# Designing an antibody Fv against endoribonuclease L-PSP

The target is endoribonuclease L-PSP from Cyanophyceae: MPKRVVYAPDVAIPVKAYSQAIDTGSLVFCSGQLAYDAKNDAVFSESAAEQTDYLMQNIQVILDAAGLQLRDVVKTTIFLTDMNDFVSVNEVYARYFDLDPPARSTIGVNALAKGAKVEIEVIASRT

The starting Fv, numbered sequentially along each chain, is: VH: EVQLVQSGAEVKKPGESLKISCKGSGYPNTNYYIGWVRQMPGKGLEWMGDIFLFNSKTYYSEKFKVQVTISADKSISTAYLQWSSLKASDTAMYYCARENFQRLLGYDYWGQGTLVTVSS VL: DIVMTQTPLSLSVTPGQPASISCRSSQSLLNSGGNNLLHWYLQKPGQSPQLLIYEASNRFEGVPDRFSGSGSGTDFTLKISRVEAEDVGVYYCMQSLQNPYTFGQGTKVEIK

In silico complex, binder last:
């Protein structure tokens, strides 16, 4: 199956060279999500936990546009700029994946776009 | 499809309390503002304030700051506009509208309006 | 507060002819990302407002291509290339750059 661009009009529209997600038929690859506030051109909240809750809701919207749900997620990657935020981020993240959670990597990074504290990307399976 | 459904028209007397509602559907998250807009009979649109459904944080126009209370119950995607003591000058049409926090659309969907009539 | 001034306040148009509405803000509506936070709404008789144009120049979903917006900073224009009977109502510009949001006075468009 040729790749298809997933379009969720209620999530920030990419203005750079990326798509919100790409659907290959069997797998859907979602771009990393930030807690981006388009109105203020800034990151929403100074709280890593709030940023996580916000961006997880965006991931749900993107998956819905692909005809999928969080239970279809098979892999997540969590990027943190400060590993001291791990516990609070994980507490929020776990609310979204309480049954049969996906495979996960959690990685400390130097910086994220717009000074974000958290970014999460997911891979979902259609079957 | 995105819809905002407001509570029905109200006929009230001065001094009575009132709470009107705006229930959203067709969008799966709380990353939206709900704004309230007043239109007095034969007049233009006036912004009263808004609430961010995510955290219930409100902002009021100074004109309306002490006159109304804006609140929400995000578990049912509903925002409220409330008066503790209505005046005849509160007679107007009241609209709710949503603003997508992640888009620069302004208010993309509006409720049908709630007519509030306050007369002695 | 940002003052929004519309001209004209009333417009009577022969069907099929163009119409143009001006909106001027008391300060620039450009945000730090270079986007004009100026939107156009139509309120048809007896109806709630509906979004026509967002960010000064983008048509909202389902809006006919006879509607167009232009301008930047403080001066904005809504154009209707060929006015139809269903286009009657009151047109408002609104800024969403800062609280409180403010509307223009409205422009009533009628068919003559």
């Amino acid at each position: 199956m040729p790749k298809r661009v997933v379009y969720a009009p209620d999530v920030a529209i990419p203005v750079k060279a990326y798509s919100q997600a790409i659907d290959t038929g069997s797998l859907v690859f979602c771009s990393g999500q930030l807690a981006y506030d388009a109105k203020n051109d800034a990151v929403f909240s100074e709280s890593a936990a709030e940023q996580t809750d916000y961006l997880m809701q965006n991931i749900q919207v993107i998956l819905d546009a692909a005809g999928l749900q969080l239970r279809d997620v098979v892999k997540t990657t969590i990027f943190l700029t400060d590993m001291n935020d791990f516990v609070s981020v994980n507490e929020v993240y776990a609310r979204y994946f309480d049954l049969d959670p996906p495979a996960r990597s959690t990685i400390g990074v130097n910086a994220l776009a717009k000074g974000a504290k958290v970014e999460i990307e997911v891979i979902a399976s259609r079957t | 499809e995105v819809q905002l459904v407001q509570s029905g028209a109200e006929v009230k007397k001065p001094g009575e309390s009132l709470k009107i509602s705006c229930k959203g559907s067709g969008y799966p998250n709380t990353n939206y503002y709900i704004g309230w807009v007043r239109q007095m009979p034969g007049k233009g649109l006036e912004w009263m304030g808004d609430i961010f459904l995510f955290n219930s944080k409100t902002y009021y126009s100074e004109k309306f700051k002490v006159q109304v209370t804006i609140s929400a119950d995000k578990s049912i995607s509903t925002a409220y506009l409330q008066w503790s003591s209505l005046k005849a000058s509160d007679t107007a049409m009241y609209y709710c509208a949503r603003e997508n926090f992640q888009r620069l659309l302004g208010y993309d969907y509006w409720g049908q309006g709630t007519l509030v009539t306050v007369s002695s | 507060d940002i003052v929004m001034t519309q001209t004209p306040l009333s417009l009577s148009v022969t069907p099929g002819q163009p119409a143009s509405i001006s909106c001027r803000s008391s300060q620039s509506l450009l945000n730090s990302g270079g986007n004009n936070l100026l939107h156009w709404y139509l309120q048809k008789p007896g109806q709630s407002p509906q979004l026509l144009i967002y960010e000064a120049s983008n048509r909202f979903e389902g809006v006919p291509d006879r509607f167009s917006g232009s301008g930047s900073g403080t001066d904005f224009t809504l154009k209707i290339s060929r006015v139809e009977a269903e286009d009657v109502g009151v047109y408002y510009c609104m800024q969403s750059l800062q609280n409180p949001y403010t509307f223009g006075q409205g422009t009533k468009v009628e068919i003559k």

All structures and outcomes here come from computation, not measurement.

## The CDR-H3 loop and its neighbours

What happens when heavy Q102L is paired with light L37M? Heavy Gln102 lies against target Val11, Ala12 and Tyr54 and hydrogen-bonds to Asn58, while light Leu37, in CDR-L1, grazes target Lys39. Predicted binding is sharply reduced from the start, and no reliable pose emerges. Leucine cannot make glutamine's hydrogen bond, although either substitution could be responsible.

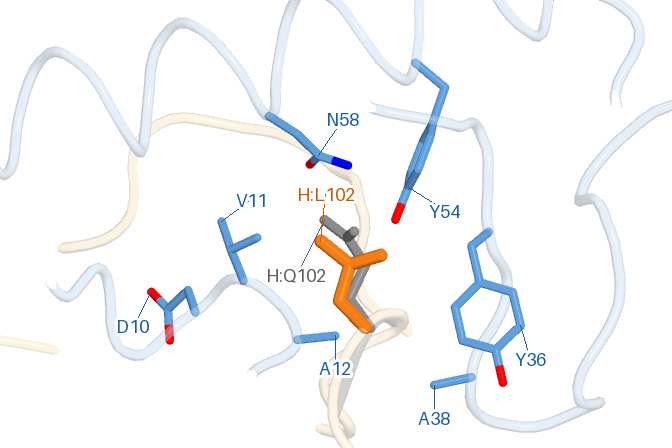
Heavy Q102L, with the old side chain gray, the new one orange, and target residues including Val11, Tyr54 and Asn58 blue. Here and below, any dashes link polar atoms that lie close in one sampled model; the text goes by what most predictions agree on, which may be fewer bonds.

How does heavy N100K fare, given that heavy Asn100 hydrogen-bonds to the backbone and side chain of target Asp10? The modelled interface deteriorates badly. Lysine forms a salt bridge with Asp10, but the asparagine's hydrogen bonds disappear, as does that from heavy Tyr32. A short amide probably fits here better than a long, charged side chain.

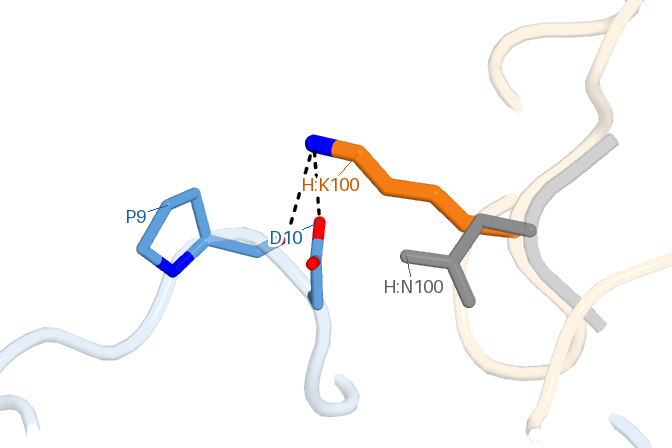
Heavy N100K beside target Pro9 and Asp10.

Heavy Phe101 rests on target Asp37, Phe44 and Tyr54, so what does adding a hydroxyl through F101Y do? Predicted affinity decreases. The ring leaves target Phe44, and heavy Gln102 loses target Tyr54, suggesting that the hydroxyl shifts the loop.

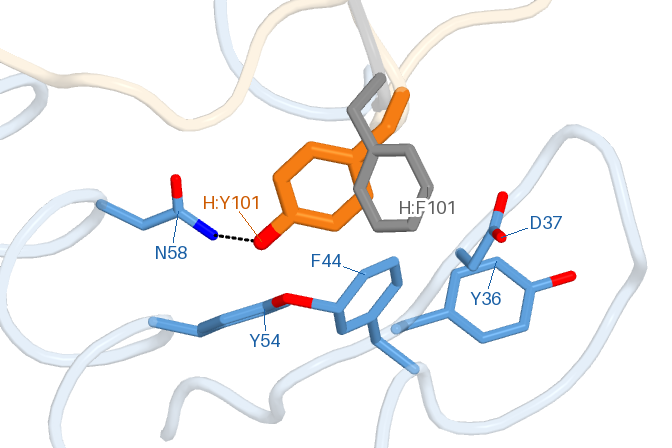
Heavy F101Y among target Asp37, Phe44 and Tyr54.

What about heavy L104V with light Y101W? Heavy Leu104 touches target Ala38, and light Tyr101, in CDR-L3, packs against and hydrogen-bonds to target Lys39. This variant underperforms severely in silico and yields no trustworthy pose. Valine's shorter reach or tryptophan's bulk and missing hydroxyl may be the cause.

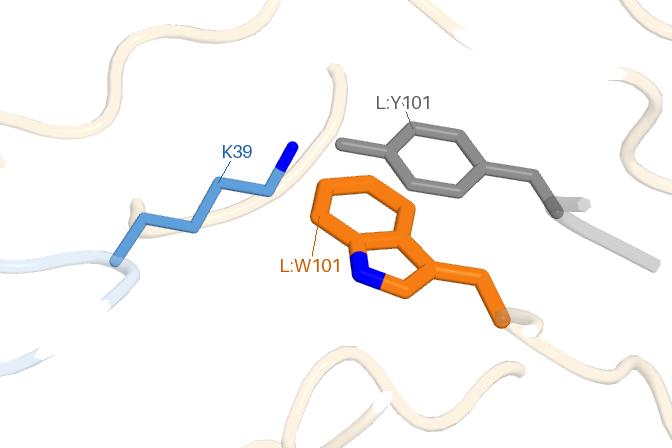
Light Y101W next to target Lys39.

How does heavy F101Y behave alongside heavy F54Y? Heavy Phe54, in CDR-H2, covers target Phe44, Glu50, Asp53 and Tyr54, sharing the aromatic partners with heavy Phe101. Predicted binding is reduced, leaving the start as the best design so far. Heavy Tyr54 hydrogen-bonds to target Asp53, and heavy Tyr101 to target Tyr54 and the Lys39 backbone. However, heavy residues 29 to 31 lose contacts with target Gln57 and Tyr54, which may outweigh those gains.

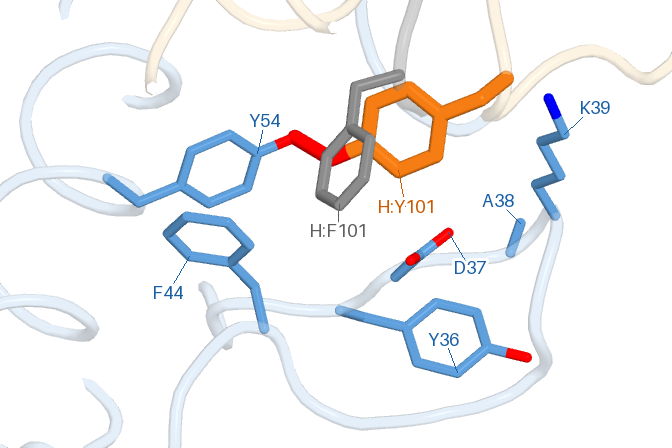
Heavy F101Y with target Asp37, Lys39, Phe44 and Tyr54.

## The target helix and the Lys39 loop

What follows from placing arginines in CDR-H1 through heavy Y27R and N29R? Heavy Tyr27 has no lasting contact, and heavy Asn29 leans on target Gln57. The modelled interface improves, and both substitutions are carried forward. Heavy Arg27 touches target Gln60 and forms a salt bridge with Asp64, while heavy Arg29 pairs with target Asp10 and lies on Val61. Matching these acidic residues plausibly offsets some lost CDR-H3 packing, but neither arginine can be credited alone.

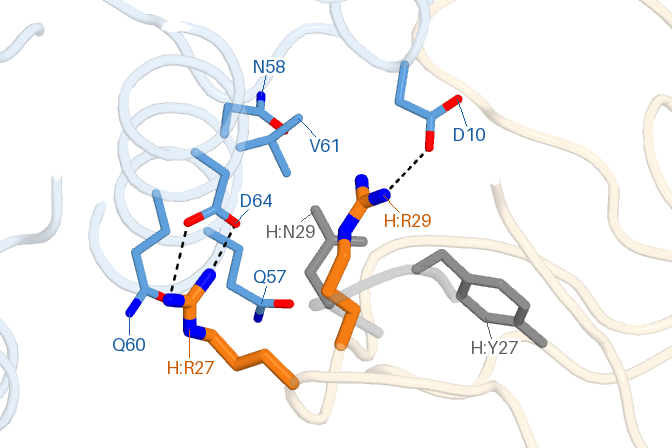
Heavy Y27R and N29R with target Asp10, Gln57, Gln60, Val61 and Asp64.

Heavy Leu104 now sits against target Ala38 and Lys39, so how does L104F compare? It underperforms the best design so far in silico. Phenylalanine touches the same residues, so the contacts do not explain the decline.

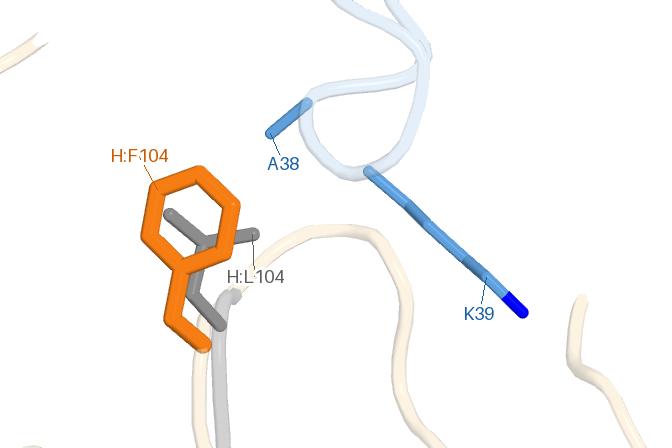
Heavy L104F beside target Ala38 and Lys39.

What if heavy R27N accompanies light S96Y? Heavy Arg27 engages target Gln60 and Asp64, and light Ser96, in CDR-L3, hydrogen-bonds through its backbone to target Lys39. Predicted affinity increases, making this the best design so far. Heavy Asn27 has no stable partner, while light Tyr96 keeps the backbone bond and adds packing against Lys39. Heavy Phe101 also gains a backbone bond to that lysine. A closer fit around Lys39 may explain the gain, and the Asp64 salt bridge appears dispensable.

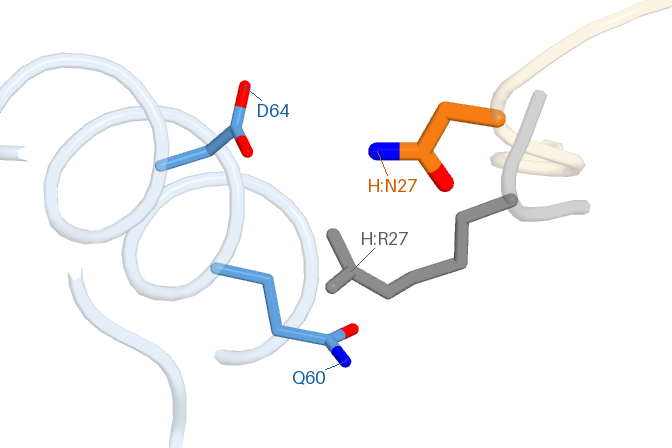
Heavy R27N near target Gln60 and Asp64.

Where do heavy R29T and light Y96Q lead? In the current model, heavy Arg29 hydrogen-bonds to target Asn58 and touches Val61, while light Tyr96 holds target Lys39. Predicted binding is reduced. Threonine settles against target Gln57, glutamine only brushes Lys39, and heavy Asn31 loses its hold on Gln57. Both positions may need the reach of a larger side chain, though their effects cannot be separated.

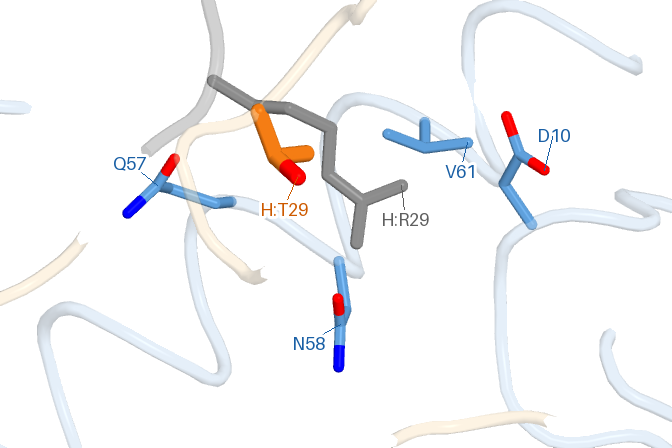
Heavy R29T with target Asp10, Gln57, Asn58 and Val61.

What is the effect of heavy F54H with heavy R98Y? Heavy Phe54 covers the patch around target Phe44 and Tyr54, and heavy Arg98, at the base of CDR-H3, forms a salt bridge with target Asp10. Predicted affinity decreases steeply, and the Fv cannot be placed with confidence. Tyrosine lacks the charge for that bridge, and histidine is smaller and more polar than phenylalanine, so either could contribute.

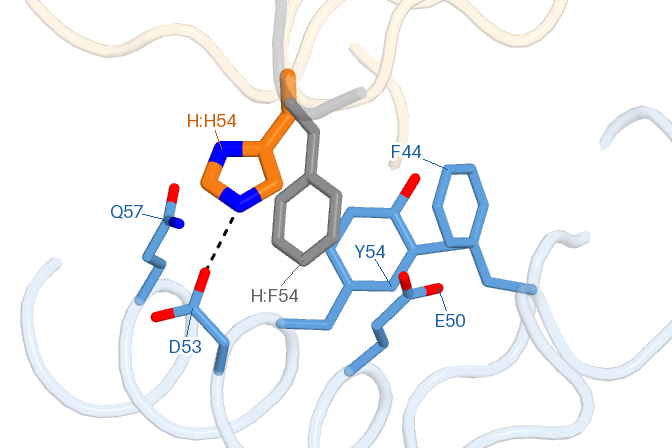
Heavy F54H with target Phe44, Glu50, Asp53 and Tyr54.

How do heavy R29N and F54Y fare together? The arginine contacts target Asn58 and Val61, and the phenylalanine spans target Phe44, Glu50, Asp53 and Tyr54. The modelled interface deteriorates greatly. Heavy Asn29 returns to target Gln57, while heavy Tyr54 hydrogen-bonds to target Asp53 but leaves the rest of its patch. As with the earlier F54Y variant, the new hydrogen bond seems not to repay what is lost.

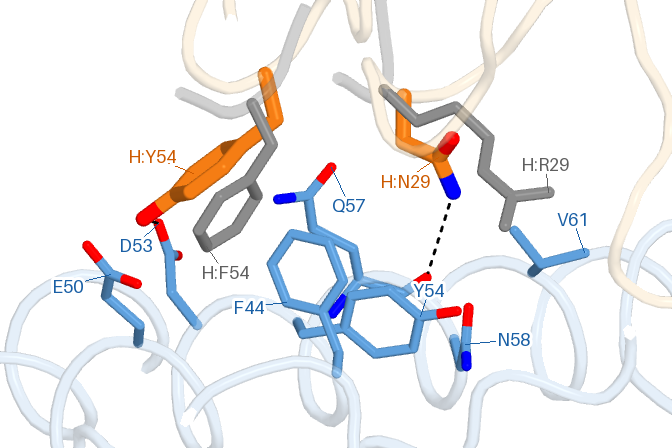
Heavy F54Y and R29N with target Phe44, Asp53, Tyr54, Gln57 and Val61.

## Around target Asp37, Lys39 and Gln57

What comes of combining heavy F101Y with light Y101A? Heavy Phe101 now lies against target Asp37 and Lys39, and light Tyr101 hydrogen-bonds to that lysine. The variant underperforms by a wide margin in silico, with no dependable pose. Heavy F101Y is already unfavorable in the starting design, and removing a partner of Lys39 probably adds to the cost.

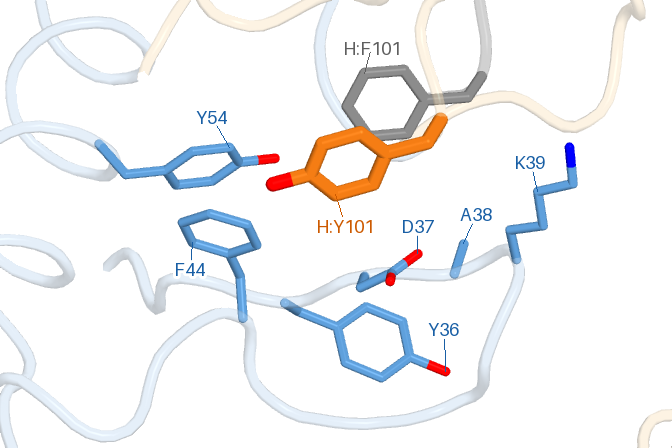
Heavy F101Y near target Asp37, Ala38 and Lys39.

And what if heavy F101R replaces that same ring beside target Asp37 and Lys39? Predicted binding is improved, and the substitution is kept. Arginine still packs against both residues and adds a salt bridge with Asp37, while heavy Gln102 gains hydrogen bonds to target Asn58 and the Ala12 backbone. These gains apparently outweigh the like charge of Lys39 nearby.

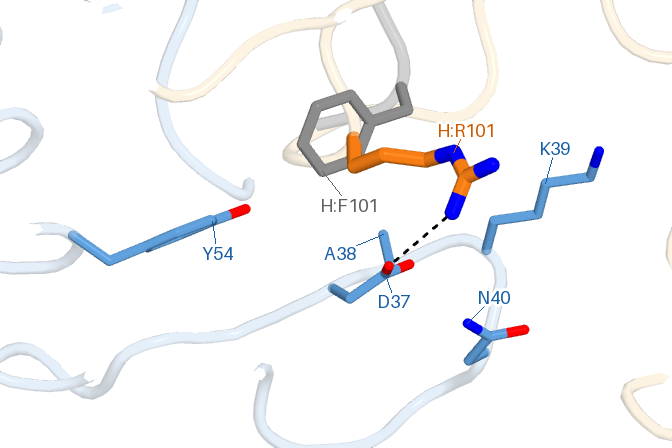
Heavy R101 in the F101R variant, with target Asp37, Ala38 and Lys39.

What do heavy T30L and light Y101D bring? Heavy Thr30 hydrogen-bonds to target Gln57 through both backbone and side chain, and light Tyr101 bonds to target Lys39. Against the best design so far, predicted affinity decreases. Aspartate forms a salt bridge with Lys39, but leucine lies on target Asp10, and heavy Arg29 moves from target Asp10 and Val61 to Gln60 and Asp64. This rearrangement of CDR-H1 may cost more than the bridge provides.

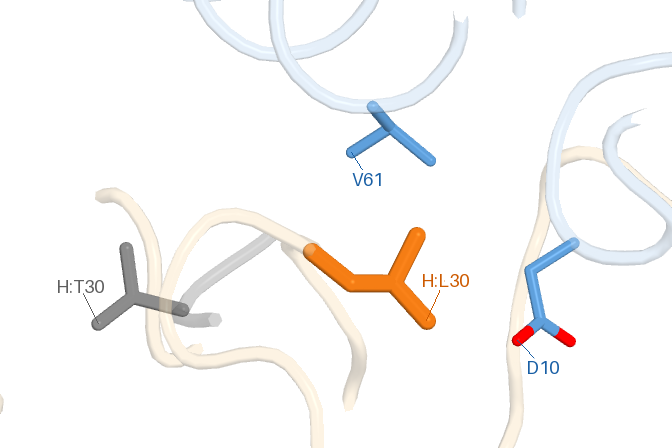
Heavy T30L near target Asp10 and Val61, with the old binder laid onto the new pose.

How does the interface respond to new charges from heavy F54R and light Y101E? The old rings contact the target's Phe44 patch and Lys39, respectively. The modelled interface deteriorates. Arginine pairs with target Asp53 and glutamate with Lys39, yet heavy position 54 loses its aromatic packing, heavy Thr30 releases target Gln57, and heavy Arg29 leaves target Asp10. Salt bridges seem a poor exchange for at least one of these rings.

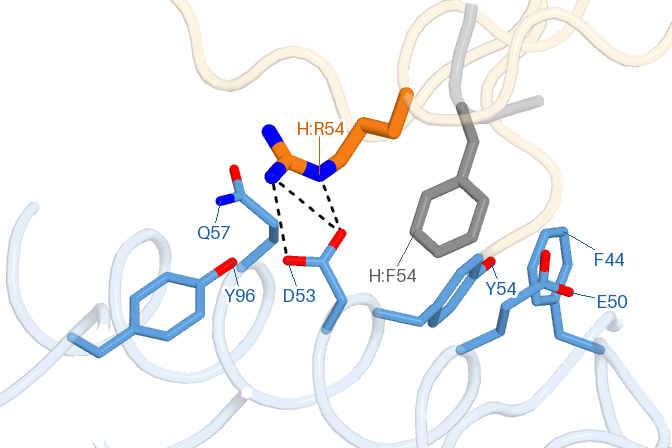
Heavy F54R with target Phe44, Glu50, Asp53, Tyr54 and Gln57.

What results from heavy N31L with heavy R101Y? Heavy Asn31 hydrogen-bonds along the target helix at Tyr54, Gln57 and Asn58, and heavy Arg101 pairs with target Asp37. Predicted binding is greatly reduced. Leucine keeps the packing but not the hydrogen bonds, and tyrosine trades the salt bridge for a hydrogen bond to target Tyr54. Losing polar anchors in both loops is the likely reason.

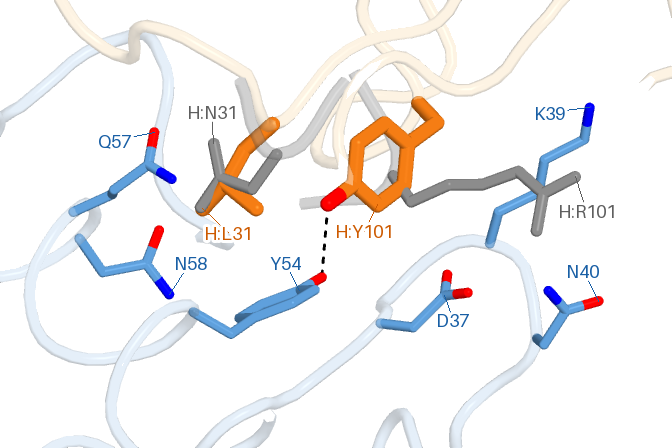
Heavy R101Y and N31L with target Asp37, Lys39, Tyr54, Gln57 and Asn58.

## The interface as a whole

The best design overall carries heavy Y27N, N29R and F101R with light S96Y. It far outperforms the start in silico, and its interface is predicted with confidence.

Its sequence is: VH: EVQLVQSGAEVKKPGESLKISCKGSGNPRTNYYIGWVRQMPGKGLEWMGDIFLFNSKTYYSEKFKVQVTISADKSISTAYLQWSSLKASDTAMYYCARENRQRLLGYDYWGQGTLVTVSS VL: DIVMTQTPLSLSVTPGQPASISCRSSQSLLNSGGNNLLHWYLQKPGQSPQLLIYEASNRFEGVPDRFSGSGSGTDFTLKISRVEAEDVGVYYCMQYLQNPYTFGQGTKVEIK

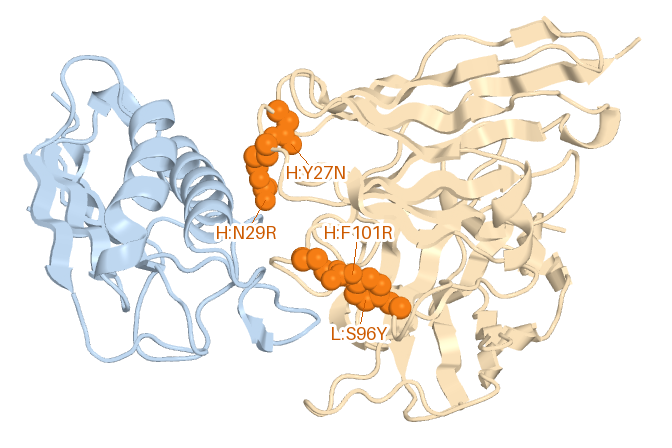
The final complex, with the target pale blue, the binder pale orange and side chains that differ from the start as orange spheres.

The predictions favor arginine at heavy 101, facing target Asp37, and at heavy 29 and 98, facing target Asp10. They also favor designs that keep neutral hydrogen-bonding residues: heavy Thr30 and Asn31 along the target helix, heavy Asn100 at target Asp10, and heavy Gln102 at target Asn58. Heavy Phe52 and Phe54 supply nonpolar rings for target Phe44 and Tyr54, while light Tyr96, light Tyr101 and heavy Leu104 surround target Lys39. Heavy 27 appears to need no contact. Many of these preferences rest on paired substitutions, and heavy 52 is untested.

The models disfavor tyrosine at heavy 101, lysine at heavy 100 and phenylalanine at heavy 104, along with every variant that replaces heavy Phe54 or light Tyr101. A new salt bridge is not enough by itself: its clearest predicted benefit comes at heavy 101, where the charged side chain also preserves the packing of the residue it replaces.